Chemical Determinants of Binding at a Helical Surface of a PALP-Domain Protein

The target was the tryptophan synthase beta chain-like PALP domain-containing protein from Alphaproteobacteria, a member of a family whose enzymes typically use pyridoxal phosphate as a cofactor. The sequence studied may represent one domain of it.

Target sequence: MDCLSPDDIYAAAKQLSSKIINTPTLPAPALSKLLGCQLYLKHEQLQHTSSFKARGAYLAILALSDAERAQGVITMSAGNHAQAVAYHAQKLNIHATIVMPKQTPFAKVERTRAFGAEIVLEGRNLNECEKTVELLQRQYGYSLIHPYDDAHVIRGQGTVGLEILDSVPDLTVLLFLLAEAA

The site posed a mixed chemical problem. Its centre was greasy, built from target residues such as I9, L162, L165 and L171, whereas its margins carried acidic groups, among them D2, D7, D149 and D166. A binder therefore had to bury hydrophobic side chains while still answering charge and hydrogen-bonding groups at the rim. The starting point was a 65-residue minibinder.

Starting design: MKVSESSREFNKELRRKYMKKPLTEDEIIRKIKSLIEILTKSPLNRDEKLVVLKYIIYLLSRLTV

In its modelled complex, helix 3 of the binder supplied most of the contacts. L50 and L53 lay over the greasy centre, R46 formed a salt bridge with target D166, and the C-terminal loop ran past target K53 and S77. Every effect on binding described here was computed with a structure prediction model, and none was measured at the bench. Replacements were tried in sequence, each on the running best, which changed only when a variant was predicted to improve on it.

1. The first variant was K49E, in helix 3 of the binder, where K49 had rested against target L165. Carrying K49E, the binder was predicted to bind far worse than the running best, so K49 was retained. E49 still touched L165 and also reached target L171, so contact was not lost. The likelier problem was charge: the replacement put a negative group in a region containing the acidic target residues D166 and D170.

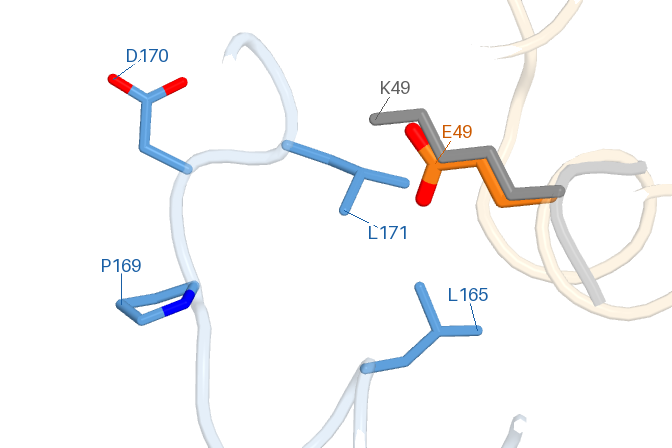
Close-up of K49E, with the old side chain in gray, the new one in orange, and target residues L165, P169, D170 and L171 in blue. Throughout, dashed lines are the polar contacts of just the one model drawn; the text follows the consensus of the predictions, so the two can differ.

2. The next variant joined M1S + I57M. M1, in the N-terminal loop, had only grazed target D7, while I57, in helix 3, had packed against target F52, Q157 and V160. In the M1S + I57M variant, the predicted interaction with the target was strengthened, and both replacements were carried forward. S1 formed a hydrogen bond to D7, and M57 kept the three earlier contacts while adding target F176; S61 of the binder lost its packing on F52. A small polar group facing an acid and a longer, flexible hydrophobic side chain were both plausible contributors, but their effects were not separated.

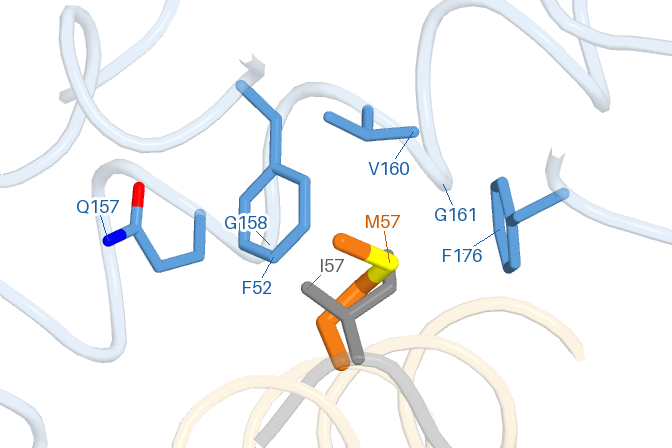
Close-up of I57M, with target residues F52, Q157, G158, V160, G161 and F176.

3. R15H changed a helix 1 position. In the running best, R15 made a hydrogen bond to the backbone of target M1 and packed on target C3. Looking at R15H, the computed binding verdict was favorable, and H15 entered the running best. Histidine preserved both contacts, and K21 of the binder now also packed on target D149. These small differences did not fully explain the gain; the smaller side chain may simply have suited the space while remaining polar.

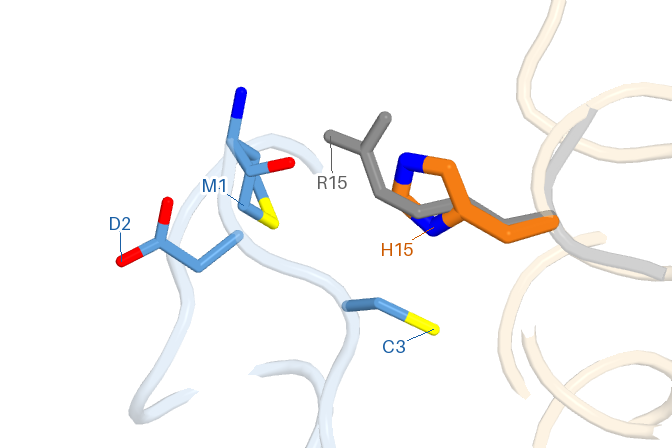
Close-up of R15H, with target residues M1, D2 and C3.

4. K12V + R62L paired a helix 1 position with one near the end of helix 3. K12 had come only marginally near target C3, and R62 had packed on target Y148. Computationally, the binder carrying K12V + R62L bound unfavorably compared with the running best, which stayed unchanged. V12 remained marginal and L62 still covered Y148. Elsewhere, K54 gained packing on target L4 and S61 on F52, while K21 lost D149 and L50 lost G161. This near-even exchange did not account for the result, nor could either replacement be singled out.

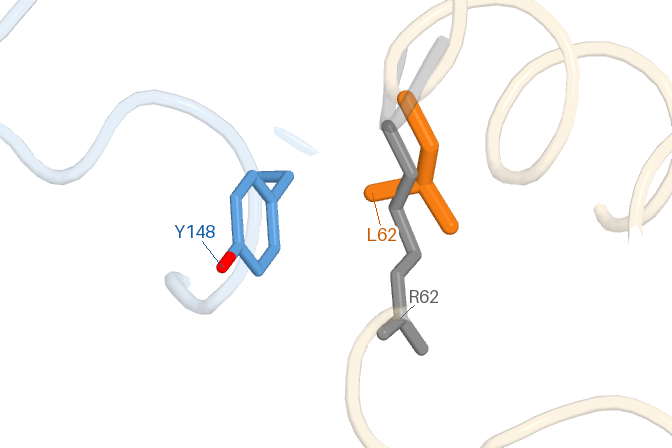
Close-up of R62L, with target residue Y148.

5. H15I + Y55F altered helix 1 and helix 3 together. H15 held the hydrogen bond to the backbone of target M1 and packed on C3; Y55 had made only slight contact with C3. Carrying H15I + Y55F, the binder was predicted to bind far worse than the running best, and neither replacement was kept. I15 packed on target L4 instead, and F55 had no lasting contact. Contacts from N11 to C3, T40 to V173 and K49 to the backbone of P169 also disappeared. An isoleucine side chain cannot form the hydrogen bond that histidine made, which probably contributed, although Y55F may have done so too.

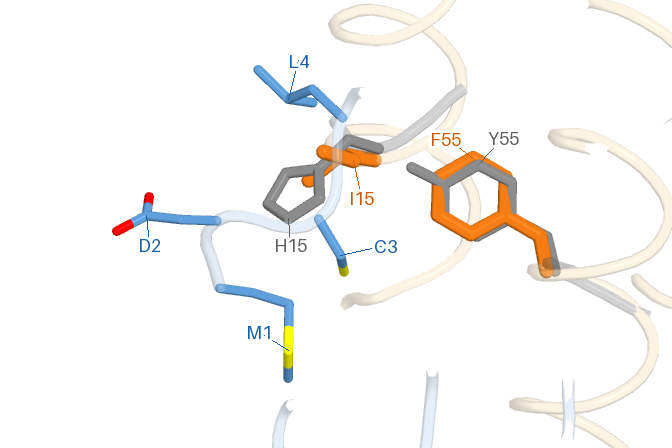
Close-up of H15I and Y55F, with target residues M1, D2, C3 and L4.

6. L53K fell in the middle of helix 3, where L53 had packed on target G161 and L165. In the L53K variant, the predicted interaction with the target was greatly weakened, and L53 was retained. The model gave no placement of the variant reliable enough for its contacts to be read. A reasonable inference was that a charged lysine was poorly suited to a surface lined by hydrophobic residues.

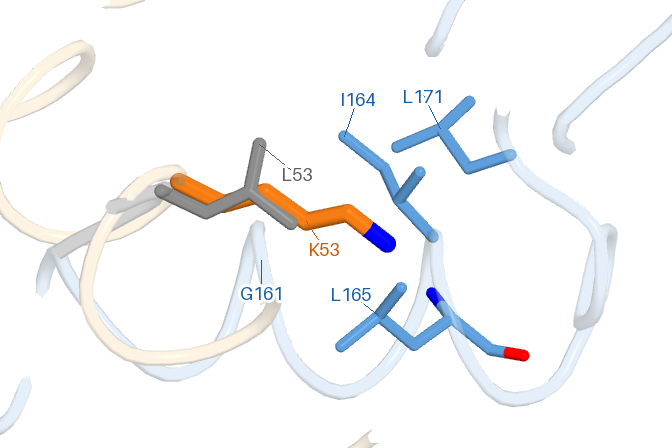
Close-up of L53K, with the variant laid onto the earlier design's pose and target residues G161, I164, L165 and L171.

7. S61V lay in the last part of helix 3, where S61 had been close to target F52, K53, P147, Y148 and Q157 without firm packing on any of them. Looking at S61V, the computed binding verdict was unfavorable, and the serine stayed. V61 did pack on F52 and Y148, but three contacts vanished elsewhere: K21 with D149, L50 with G161, and V65 with S77. The bulkier side chain may have cost more in the surrounding fit than its own contacts returned.

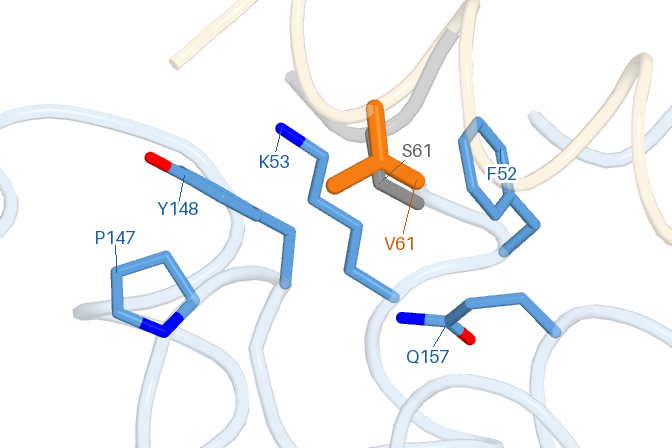
Close-up of S61V, with target residues F52, K53, P147, Y148 and Q157.

8. L39H + Y58A changed helix 2 and helix 3. L39 had packed on target L171, and Y58 on target Y148 and I154. Computationally, the binder carrying L39H + Y58A bound far less favorably than the running best, which was left as it was. H39 still touched L171, but A58 kept only I154. K54 gained G158, whereas N11 lost C3, K49 lost its hydrogen bond to the backbone of P169, and L50 lost G161. The loss of aromatic surface opposite Y148 was a likely factor, though the pairing left the share of L39H unknown.

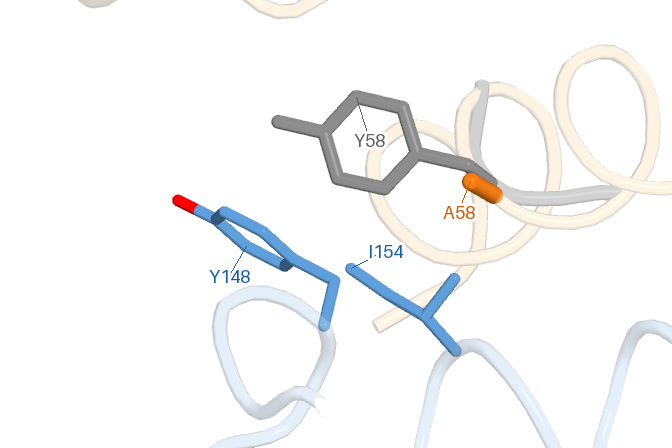
Close-up of Y58A, with target residues Y148 and I154.

9. V3T + T40I combined an N-terminal loop position with one in helix 2. V3 had lightly approached target P6 and D7, and T40 had packed on target T172 and V173. Carrying V3T + T40I, the binder was predicted to bind about as well as the running best, so the pair was not adopted. T3 lost its slight contacts, while I40 retained both of its partners. The simplest reading was that neither position contributed much, although opposing small effects could not be excluded.

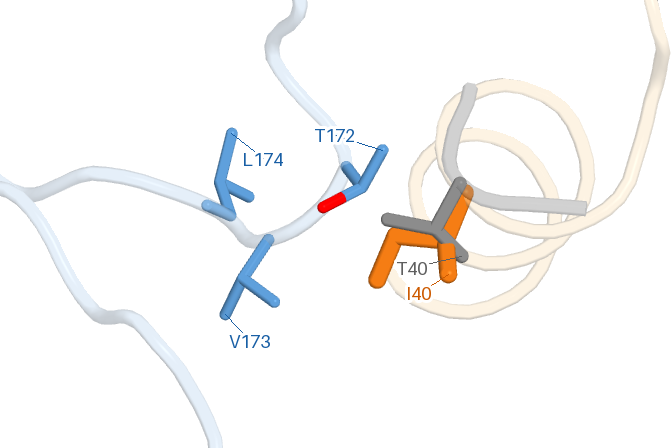
Close-up of T40I, with target residues T172, V173 and L174.

10. L53F returned to the middle of helix 3, where L53 packed on target G161 and L165. In the L53F variant, the predicted interaction with the target was preserved, with no clear gain, and leucine remained in the running best. F53 kept both contacts and added I164, L171, L174 and F176. K54 gained L4, while T40 lost V173 and L50 lost G161. The larger aromatic side chain was evidently compatible with this hydrophobic surface, but its wider contact brought no predicted advantage.

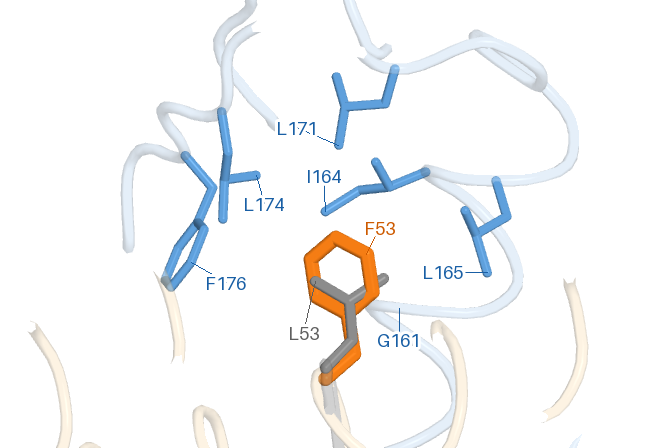
Close-up of L53F, with target residues G161, I164, L165, L171, L174 and F176.

11. T40R placed a long, charged side chain in helix 2, where T40 had packed on target T172 and V173. Looking at T40R, the computed binding verdict was neutral, and the threonine was kept. R40 retained only a glancing approach to T172. That a contact could be thinned without a predicted penalty suggested that this position lay at a permissive edge of the interface.

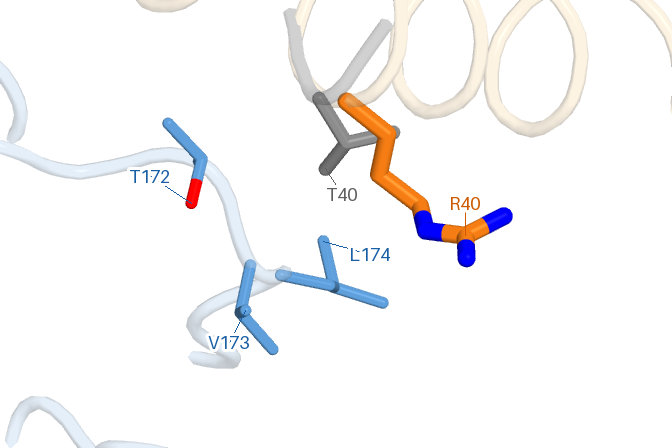
Close-up of T40R, with target residues T172, V173 and L174.

12. L50H affected the most heavily engaged residue of helix 3: L50 had packed on target P6, I9, Y10, G161, L162 and L165. Computationally, the binder carrying L50H bound far less favorably than the running best, so L50 was retained. H50 formed a hydrogen bond to Y10 and still packed on Y10, L162 and L165, but it lost P6, I9 and G161; N11 also lost C3. The new polar contact apparently did not repay the loss of hydrophobic burial.

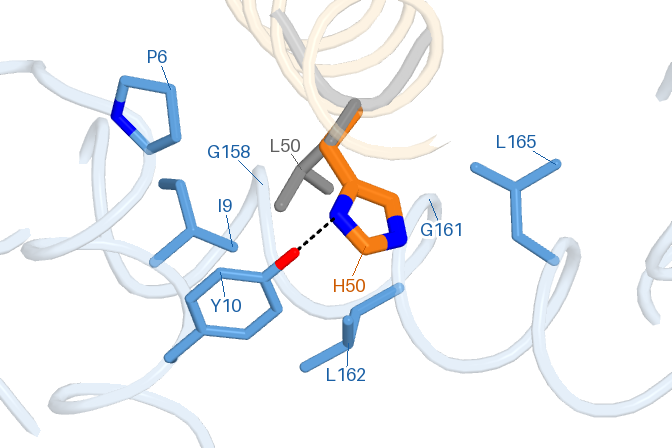
Close-up of L50H, with target residues P6, I9, Y10, G158, G161, L162 and L165.

13. S1N tested the first residue of the N-terminal loop. In the running best of that stage, S1 was near target D7 but made no firm contact with it. Carrying S1N, the binder was predicted to bind much like the running best, and S1 was left in place. N1 had no stable partner on the target, and K21 no longer packed on D149. One small polar residue had replaced another at a loosely held terminus, which was consistent with the absence of a clear effect.

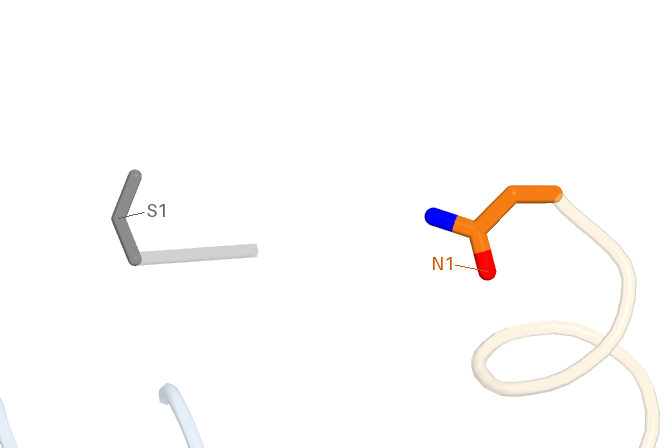
Close-up of S1N, with the old binder laid onto the new pose and no target residue close enough to be drawn.

14. K49P revisited helix 3, where K49 packed on target L165 and made a hydrogen bond to the backbone of target P169. In the K49P variant, the predicted interaction with the target was greatly weakened, and lysine was retained. P49 still touched L165 but lost the hydrogen bond. R46 lost both its packing on L165 and its salt bridge with D166, and T40 lost V173. Proline is poorly suited to the middle of a helix and has no charged group, so both backbone disruption and lost polarity were plausible causes.

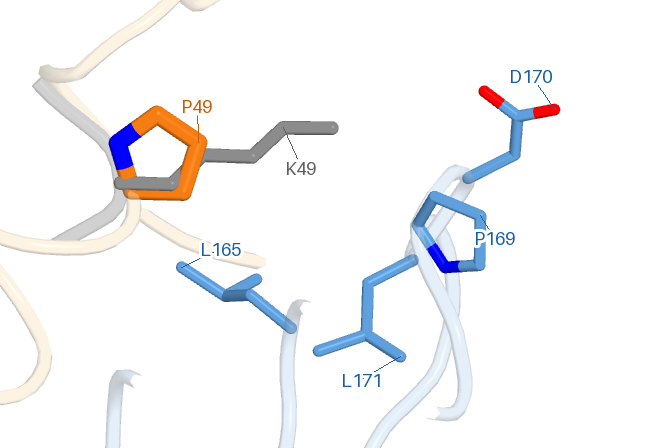
Close-up of K49P, with target residues L165, P169, D170 and L171.

15. S7T + K20V + T64D made three changes at once. S7, in helix 1, and K20, in a loop, had no steady contact with the target. T64, in the C-terminal loop, made hydrogen bonds to target K53 through both its backbone and its side chain. Looking at S7T + K20V + T64D, the computed binding verdict was favorable, and all three replacements were carried forward. D64 kept the backbone hydrogen bond to K53 and added a hydrogen bond and packing with target N80. V65 gained a backbone-to-backbone hydrogen bond with H81, T7 came only slightly near P6, and V20 remained without contact. K21 lost its packing on D149, and T40 lost V173. The new polar contacts made T64D a plausible contributor, but no variant isolated it.

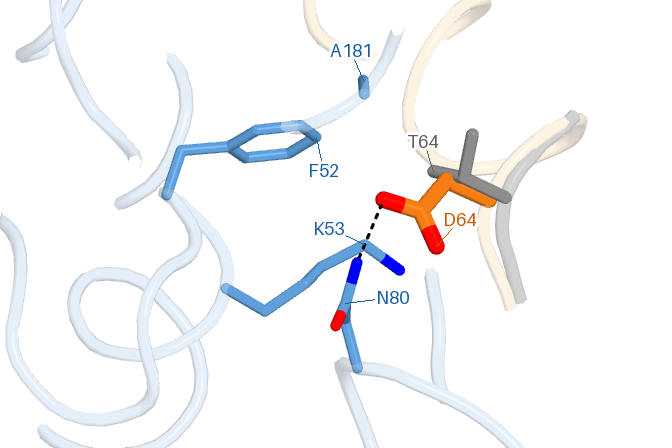
Close-up of T64D, with target residues F52, K53, N80 and A181.

16. H15L + Y58V changed helix 1 and helix 3. H15 held the backbone of target M1 by a hydrogen bond and packed on C3, while Y58 packed on target Y148 and I154. Computationally, the binder carrying H15L + Y58V bound unfavorably compared with the running best, and neither replacement was kept. L15 still packed on C3 without the hydrogen bond, and V58 kept I154 but lost Y148. V3 gained D7 and T40 gained V173, whereas K49 lost its hydrogen bond to the backbone of P169. Lost polarity at position 15 and lost aromatic surface at position 58 both fitted the result, but could not be weighed separately.

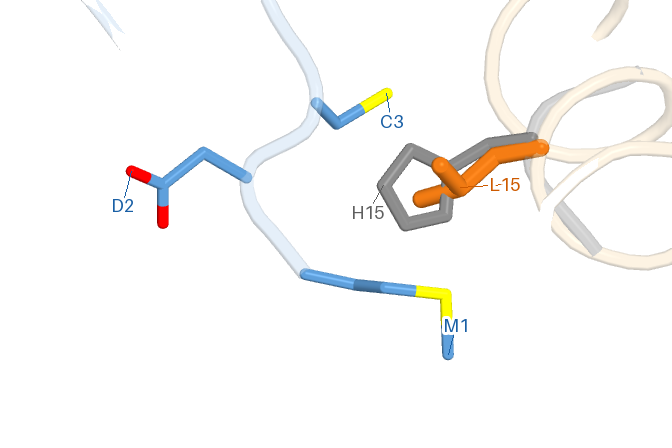
Close-up of H15L, with target residues M1, D2 and C3.

17. K12Y placed an aromatic ring in helix 1, where K12 had only approached target C3. Carrying K12Y, the binder was predicted to bind about as well as the running best, which therefore remained unchanged. Y12 packed on C3, a firmer contact than lysine had made. This added contact brought no clear predicted benefit, perhaps because it lay at the margin of the interface.

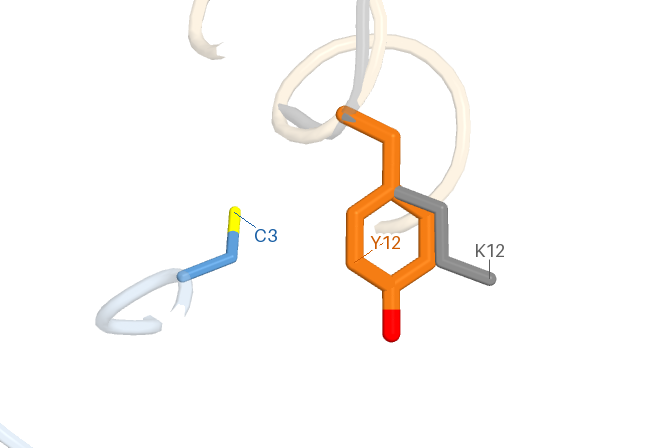
Close-up of K12Y, with target residue C3.

The overall best design was the running best established by S7T + K20V + T64D, which also carried M1S, I57M and R15H. It was predicted to bind far better than the starting design, and its modelled interface was confident.

Final design: SKVSESTREFNKELHRKYMVKPLTEDEIIRKIKSLIEILTKSPLNRDEKLVVLKYIMYLLSRLDV

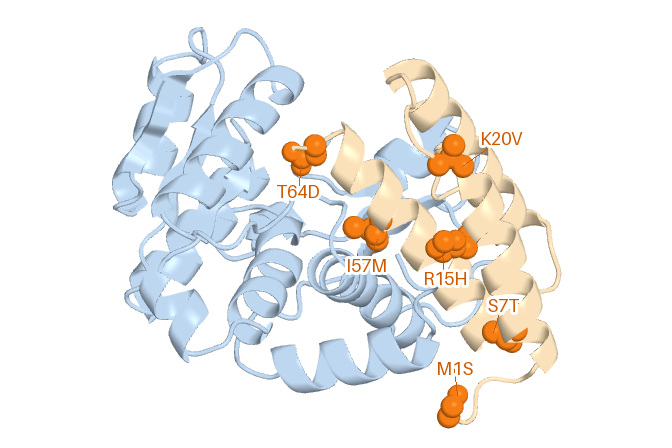
The whole final complex, with the target in pale blue, the binder in pale orange, and side chains that differ from the start shown as orange spheres.

Taken together, the predictions favored a binder with a hydrophobic helix 3 framed by well-placed polar groups. Position 50 called for leucine over target P6, I9, L162 and L165, since histidine was costly even with a new hydrogen bond. Position 53 accepted leucine or phenylalanine but not lysine. Position 49 favored lysine, with both glutamate and proline strongly disfavored. R46 and D47 were not varied, but their modelled contacts with target D166 and Y10 gave reason to preserve them.

Around this core the evidence was more qualified. At position 15, histidine improved on arginine, while isoleucine and leucine each appeared in weaker variants alongside a second replacement; a polar side chain able to reach the backbone of target M1 was therefore the safer choice. Tyrosine at position 58 probably mattered for target Y148, though alanine and valine were also tried only in pairs. Serine was preferred to valine at position 61. Methionine at position 57 and aspartate at position 64 belonged to improved combinations, so their individual value remained unproven. Positions 1, 12 and 40 tolerated at least some changes and offered little predicted leverage. The predictions thus advised against placing charge or polarity in the greasy centre, negative charge or proline at position 49, and extra bulk at position 61, and they gave no assurance that added contacts alone would improve binding.